The starting design was an 85-residue minibinder directed at a large polyvalent protein associated domain-containing protein from Azospira sp. I13.

Target sequence: MTAVSAESQFYEYANQLAGSASSVHHRWSEDRLTISFRKINDEGFDIEVSYDPISKELEIQTDRGCHDHFHAEKFESFPAALACVFGLVRDLLSRNMRIEETQANGKPRKWELQANINGKWVTESTTGLFIWNVFGSKSMAKYSNDALPPRERCHDA

Starting binder sequence: MSAPKLTEKDLKLAEKVLKERLKEIGVEYPEIGKVIEEFKEKFKKFIKEGEDSFSVVHESEDFVIYVRLFPKDDEWMLHVRKRRI

The binder's third strand lay along a target strand, with binder L78, V80 and K82 forming backbone hydrogen bonds to target G128, T126 and E124, respectively. Side chains from the binder's first helix and its second and third strands gathered around F130, in a target loop. Binder H79, R81 and R83 faced the target segment from H67 to F70.

All structures were computed, and every effect on binding was inferred from a model's assessment of the interface, not measured. Each mutant was compared with the parent sequence, meaning the best design up to that point.

## Mutant 1: D10E

D10E was predicted to be tolerated. In the binder's first helix, glutamate touched target F130 just as aspartate had. An extra methylene with the same charge apparently made little difference beside this ring, and the parent sequence was retained.

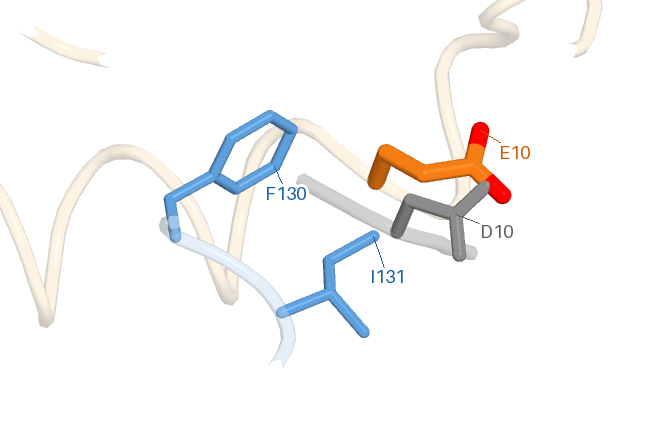
D10E near target F130 and I131, with the old side chain in gray, the new one in orange and target residues in blue. Throughout, dashed lines are the polar contacts of just the one model drawn; only those that persist from model to model count as bonds in the text.

## Mutant 2: W76A

The predicted effect of W76A was strongly negative, and it was rejected. Tryptophan on the binder's third strand had rested against target F130. Alanine still touched that residue and added a backbone hydrogen bond to it, but a methyl group probably could not replace the broad nonpolar surface of the indole.

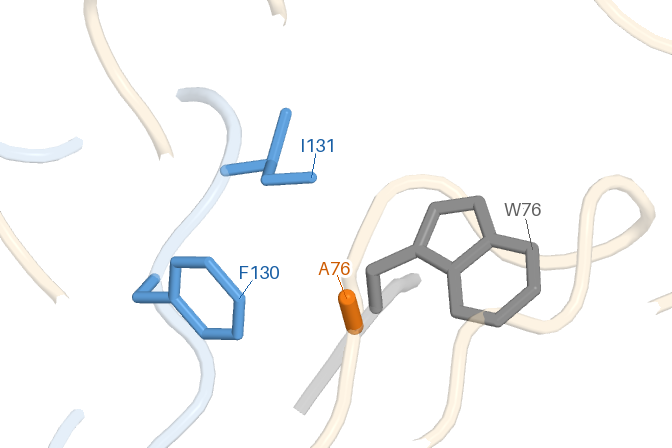
W76A with target F130 and I131.

## Mutant 3: M77F

M77F was expected to leave affinity about the same. Phenylalanine on the third strand covered target W111, G128 and L129, as methionine had. This patch seemed to accept either a flexible or an aromatic hydrophobic side chain. The parent sequence kept M77.

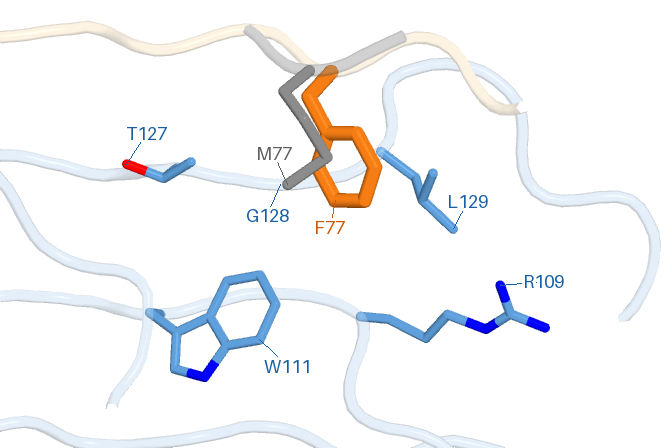
M77F among target R109, W111, T127, G128 and L129.

## Mutant 4: I25Y/M77L/L78A

I25Y/M77L/L78A was predicted to be severely damaging and was discarded. In the parent sequence, helical I25 lay over target T123 to S125, M77 met target W111, G128 and L129, and L78 paired with the backbone of target G128. The mutant could not be placed reliably on the target, so neither its contacts nor the responsible substitution could be identified.

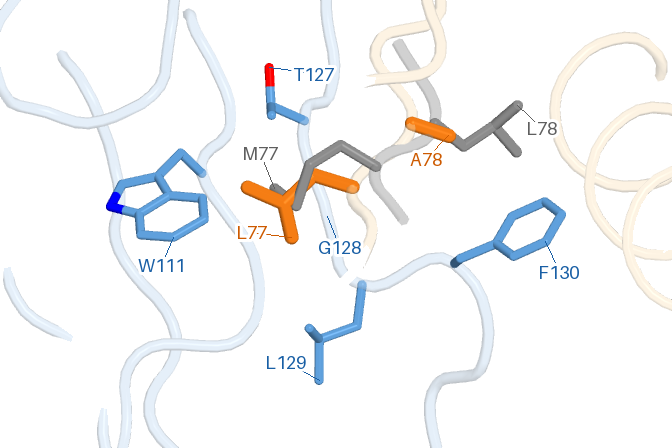
The M77L and L78A substitutions with target W111 and T127 to F130.

## Mutant 5: L69A

For L69A, the predicted effect was neutral. Alanine on the second strand remained in contact with target F130. Binder L13 lost that ring while binder L78 reached it, and binder D10 gained target I131, suggesting that neighbors adjusted to the smaller side chain. The substitution was not carried forward.

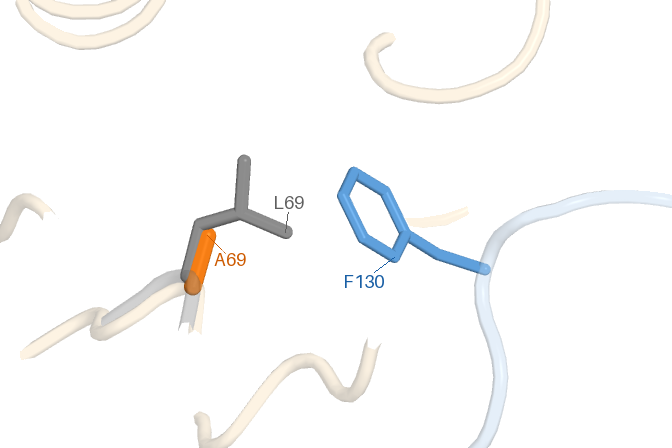
L69A beside target F130.

## Mutant 6: V17A

V17A was predicted to be tolerated, leaving the parent sequence unchanged. Both valine and alanine touched target F130 from the first helix, so the extra bulk of valine appeared to contribute little.

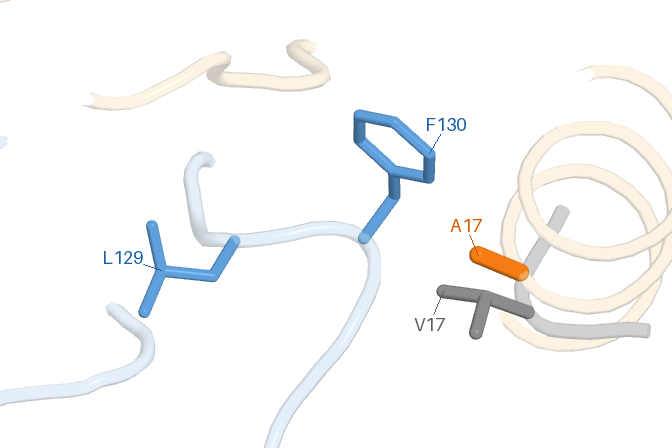
V17A near target L129 and F130.

## Mutant 7: F70L

F70L was expected to reduce affinity and was not kept. The binder's phenylalanine, on the second strand, had leaned against target H67, whereas leucine found no stable partner. Hydrophobicity alone was apparently insufficient, and the reach and flat face of the ring may have suited the histidine better.

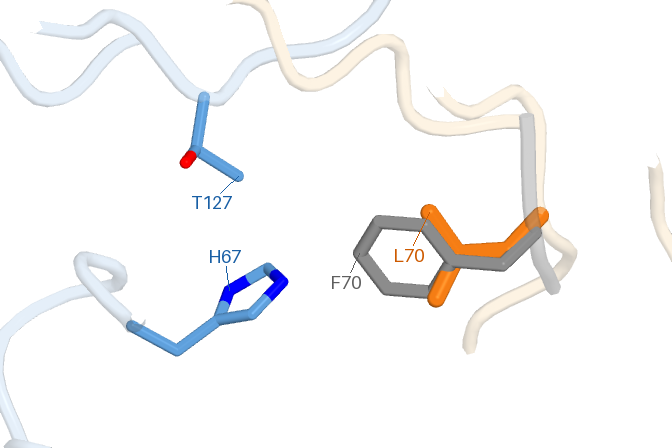
Binder F70L with target H67 and T127.

## Mutant 8: R83L

The predicted effect of R83L was negative. Arginine, near the end of the third strand, had formed a salt bridge with target D68 and touched target F70. Leucine preserved only the nonpolar contact, suggesting that the charge pair mattered in this parent sequence. R83 was retained.

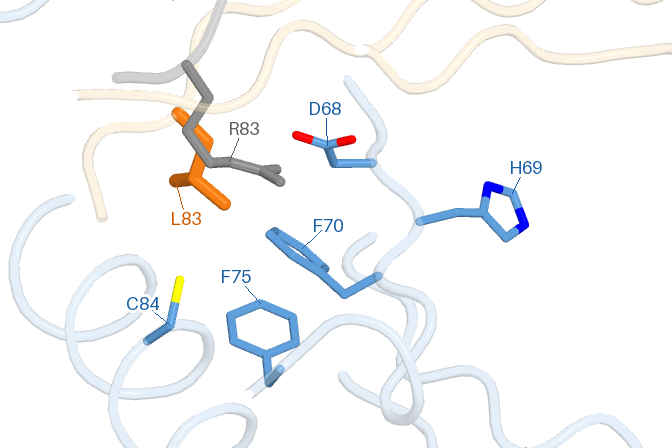
R83L with target D68, H69, F70, F75 and C84.

## Mutant 9: L13A

No appreciable change in affinity was predicted for L13A. Leucine in the first helix had contacted target F130 and I131, and alanine held neither consistently. These contacts therefore seemed dispensable, perhaps because other binder residues still surrounded F130. The parent sequence stood.

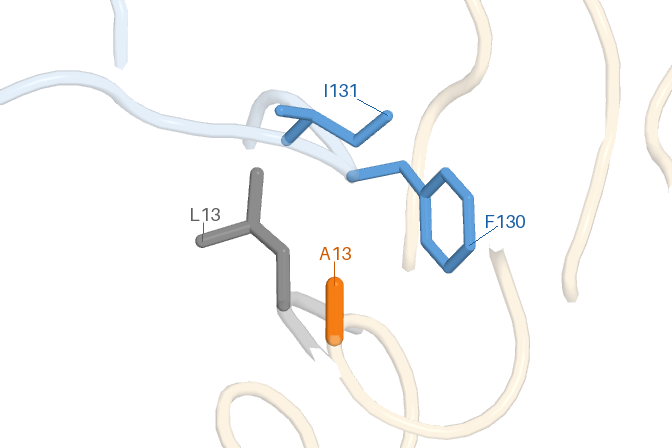
L13A near target F130 and I131.

## Mutant 10: L6S/E75Q/R83A

L6S/E75Q/R83A was expected to reduce affinity sharply and was rejected. Serine in the binder's N-terminal loop lost the contact that leucine had made with target F130, and binder L13 also left that ring. On the third strand, Q75 still touched target L129 but lacked the salt bridge to target R109, while A83 gave up both target D68 and F70. Nonpolar contacts and charge pairs disappeared together, so their contributions could not be separated.

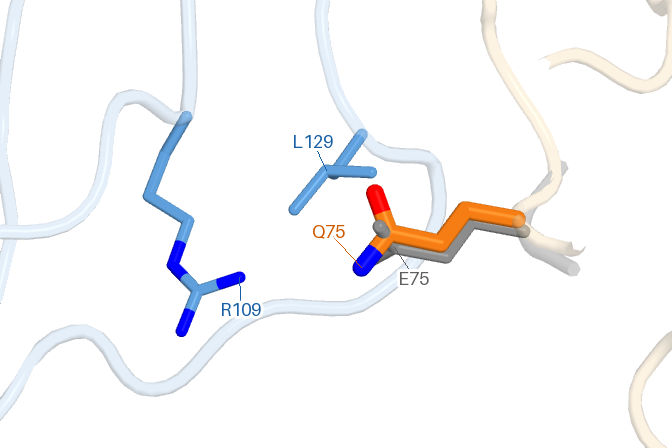
The E75Q substitution with target R109 and L129.

## Mutant 11: E75D

E75D was predicted to be damaging. Aspartate kept the negative charge and the contact with target L129, but no longer formed a salt bridge with target R109. The shorter side chain probably could not place its carboxylate within reach, and E75 was retained.

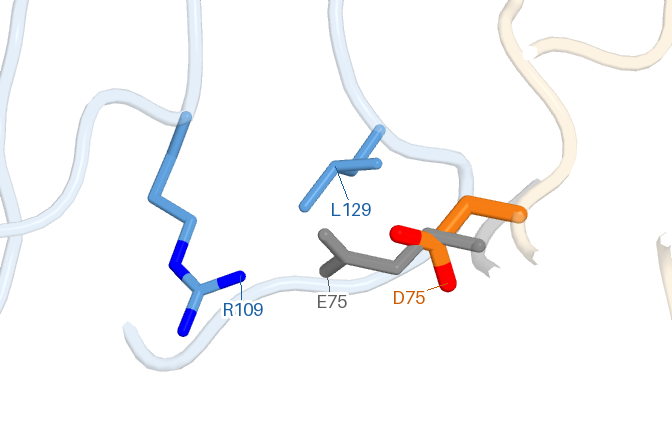
E75D with target R109 and L129.

## Mutant 12: A14M/R21G/I25Q

A large negative effect was predicted for A14M/R21G/I25Q, which was not adopted. Within the first helix, M14 still met target F130 and Q25 still covered target T123 to S125. Arginine at position 21 had lain against target K110 and T126, but glycine only grazed T126.

Binder E24 gained a hydrogen bond to target T126, binder H79 lost its bond to that residue's backbone, and binder M77 traded target G128 for T127. Glycine may have removed useful surface and loosened the helix, although its effect was not isolated.

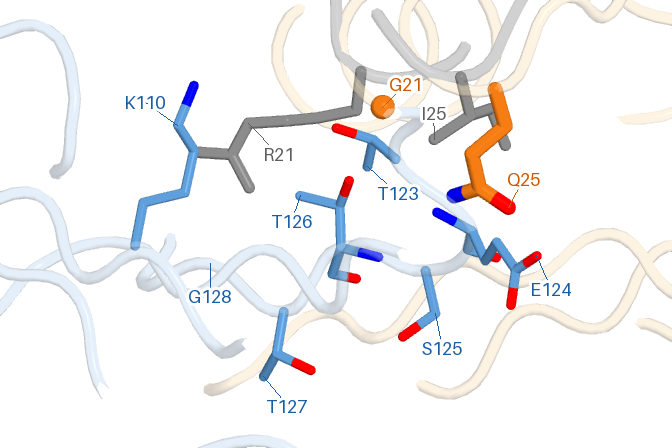
The I25Q and R21G substitutions with target K110 and T123 to G128.

## Mutant 13: Y66S

Y66S was predicted to be tolerated. Tyrosine on the second strand had touched target H69, while serine made no lasting contact with the target. This aromatic contact appeared to add little, though the parent sequence kept Y66.

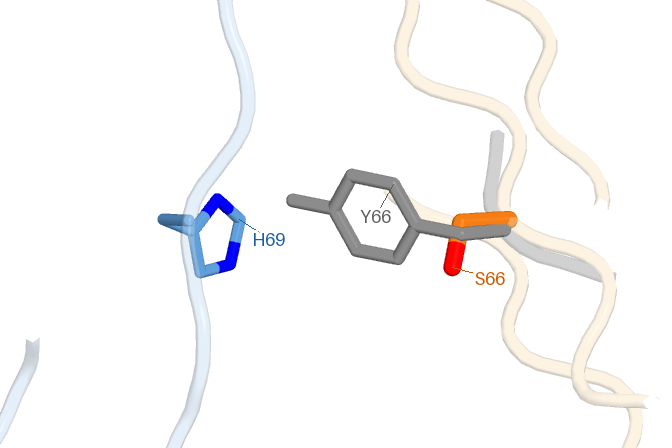
Y66S near target H69.

## Mutant 14: E59L/F70V/R83H

E59L/F70V/R83H was expected to reduce affinity substantially and was discarded. On the first strand, leucine settled against target K74, which glutamate had only brushed. Binder V70 lost target H67, and binder H83 kept target F70 without the salt bridge to target D68. Binder H79 gained packing against target T127 but lost its hydrogen bond to the target T126 backbone. The losses at positions 70 and 83 echoed F70L and R83L, but no single substitution could be assigned the result.

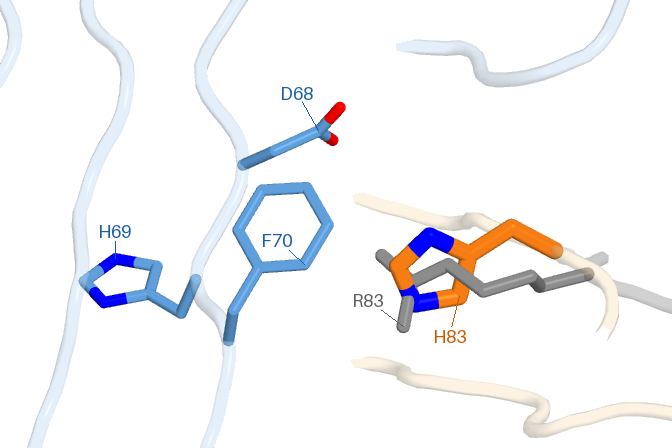
The R83H substitution with target D68, H69 and F70.

## Mutant 15: L69F

L69F was predicted to be highly damaging and was rejected. Unlike leucine, phenylalanine on the second strand made no persistent contact with target F130. Binder L6 and L13 also lost that ring, and binder F70 lost target H67. New contacts from binder V67 to target F130, and from binder D10 and W76 to target I131, did not compensate. Since alanine had been tolerated here, excess bulk probably disturbed the fit.

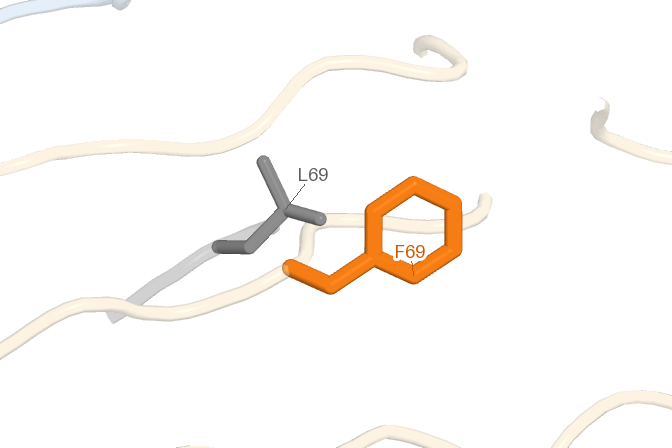
L69F, with the old binder superimposed on the new pose and no target residue near enough to be drawn.

## Mutant 16: R83F

For R83F, the predicted effect was negative, and arginine was retained. Like leucine, phenylalanine touched target F70 but could not pair with target D68. Binder R81 gained a salt bridge to target E124 while losing its hydrogen bond to the target H69 backbone. An aromatic ring seemed no better able to replace the charge in this parent sequence.

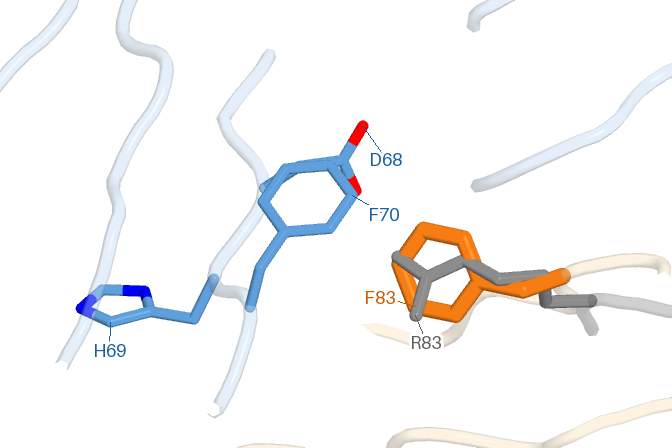
R83F with target D68, H69 and F70.

## Mutant 17: H79N

H79N was predicted to be advantageous and became the parent sequence. Histidine, midway along the third strand, had rested against target H67 and hydrogen-bonded to target T127 and the T126 backbone. Asparagine kept those bonds and added others to target D68 and the H67 backbone. Its compact amide, able to donate and accept hydrogen bonds, probably linked the two target segments more effectively.

Elsewhere, binder R68 formed a salt bridge with target E57, binder V57 met target K74, and binder R81 reached target F70. Binder R83 lost both target D68 and F70, so its salt bridge was apparently dispensable in this arrangement.

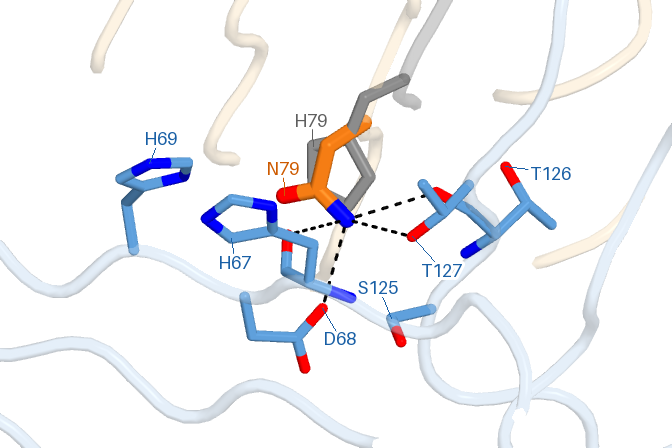
H79N with target H67 to H69 and S125 to T127.

## Mutant 18: L13I/R21F/R84Y

L13I/R21F/R84Y was expected to enhance affinity over the H79N parent sequence and was adopted. In the first helix, I13 kept target F130 but lost I131. F21 removed a positive charge from beside target K110, preserved contact with K110 and T126, and extended over target T127 and G128. On the third strand, Y84 lay against target H155, whereas arginine had only skimmed target D156.

Binder E20 gained a salt bridge to target K110, and binder E24 moved against K110 and hydrogen-bonded to target T126. Binder R81 lost its bond to the target H69 backbone. Reduced repulsion and broader packing offered a plausible explanation, but none of these substitutions was tested alone.

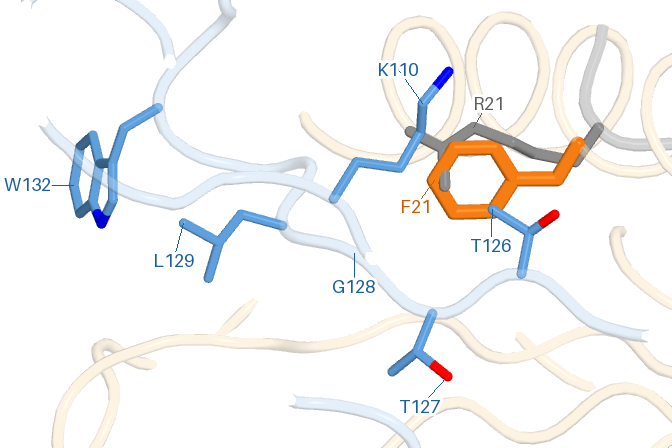
The R21F substitution with target K110, T126 to L129 and W132.

## Final design and target preferences

The best design carried L13I/R21F/H79N/R84Y. Its interface was modelled with confidence, and its predicted binding was far better than that of the starting design.

Final binder sequence: MSAPKLTEKDLKIAEKVLKEFLKEIGVEYPEIGKVIEEFKEKFKKFIKEGEDSFSVVHESEDFVIYVRLFPKDDEWMLNVRKRYI

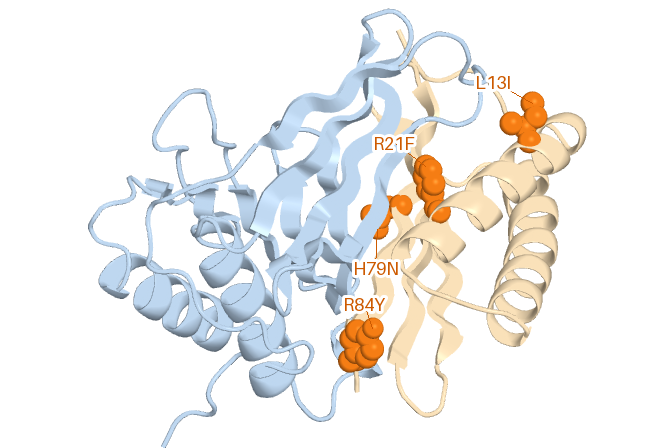
The final complex, with the target in pale blue, the binder in pale orange and side chains that differ from the starting design as orange spheres.

The predictions favored a binder that paired L78, V80 and K82 with the target's backbone and placed a small amide at position 79 to bridge target H67 and D68 with T126 and T127. They also favored a large aromatic side chain at binder position 76 against target F130, a ring at position 70 against target H67, and methionine or phenylalanine at position 77 beside target W111. Near target K110, acidic binder residues at positions 20 and 24 and an uncharged ring at 21 suited the final model, as did tyrosine at 84 beside target H155, although none was supported by a single substitution.

Binder positions 13, 17, 66 and 69 each accepted a smaller side chain. The predictions argued against added bulk at 69, alanine at 76 and leucine at 70. They also disfavored shortening E75 or making R83 hydrophobic, although both were tested only in the starting design and neither residue's original salt bridge appeared in the final model.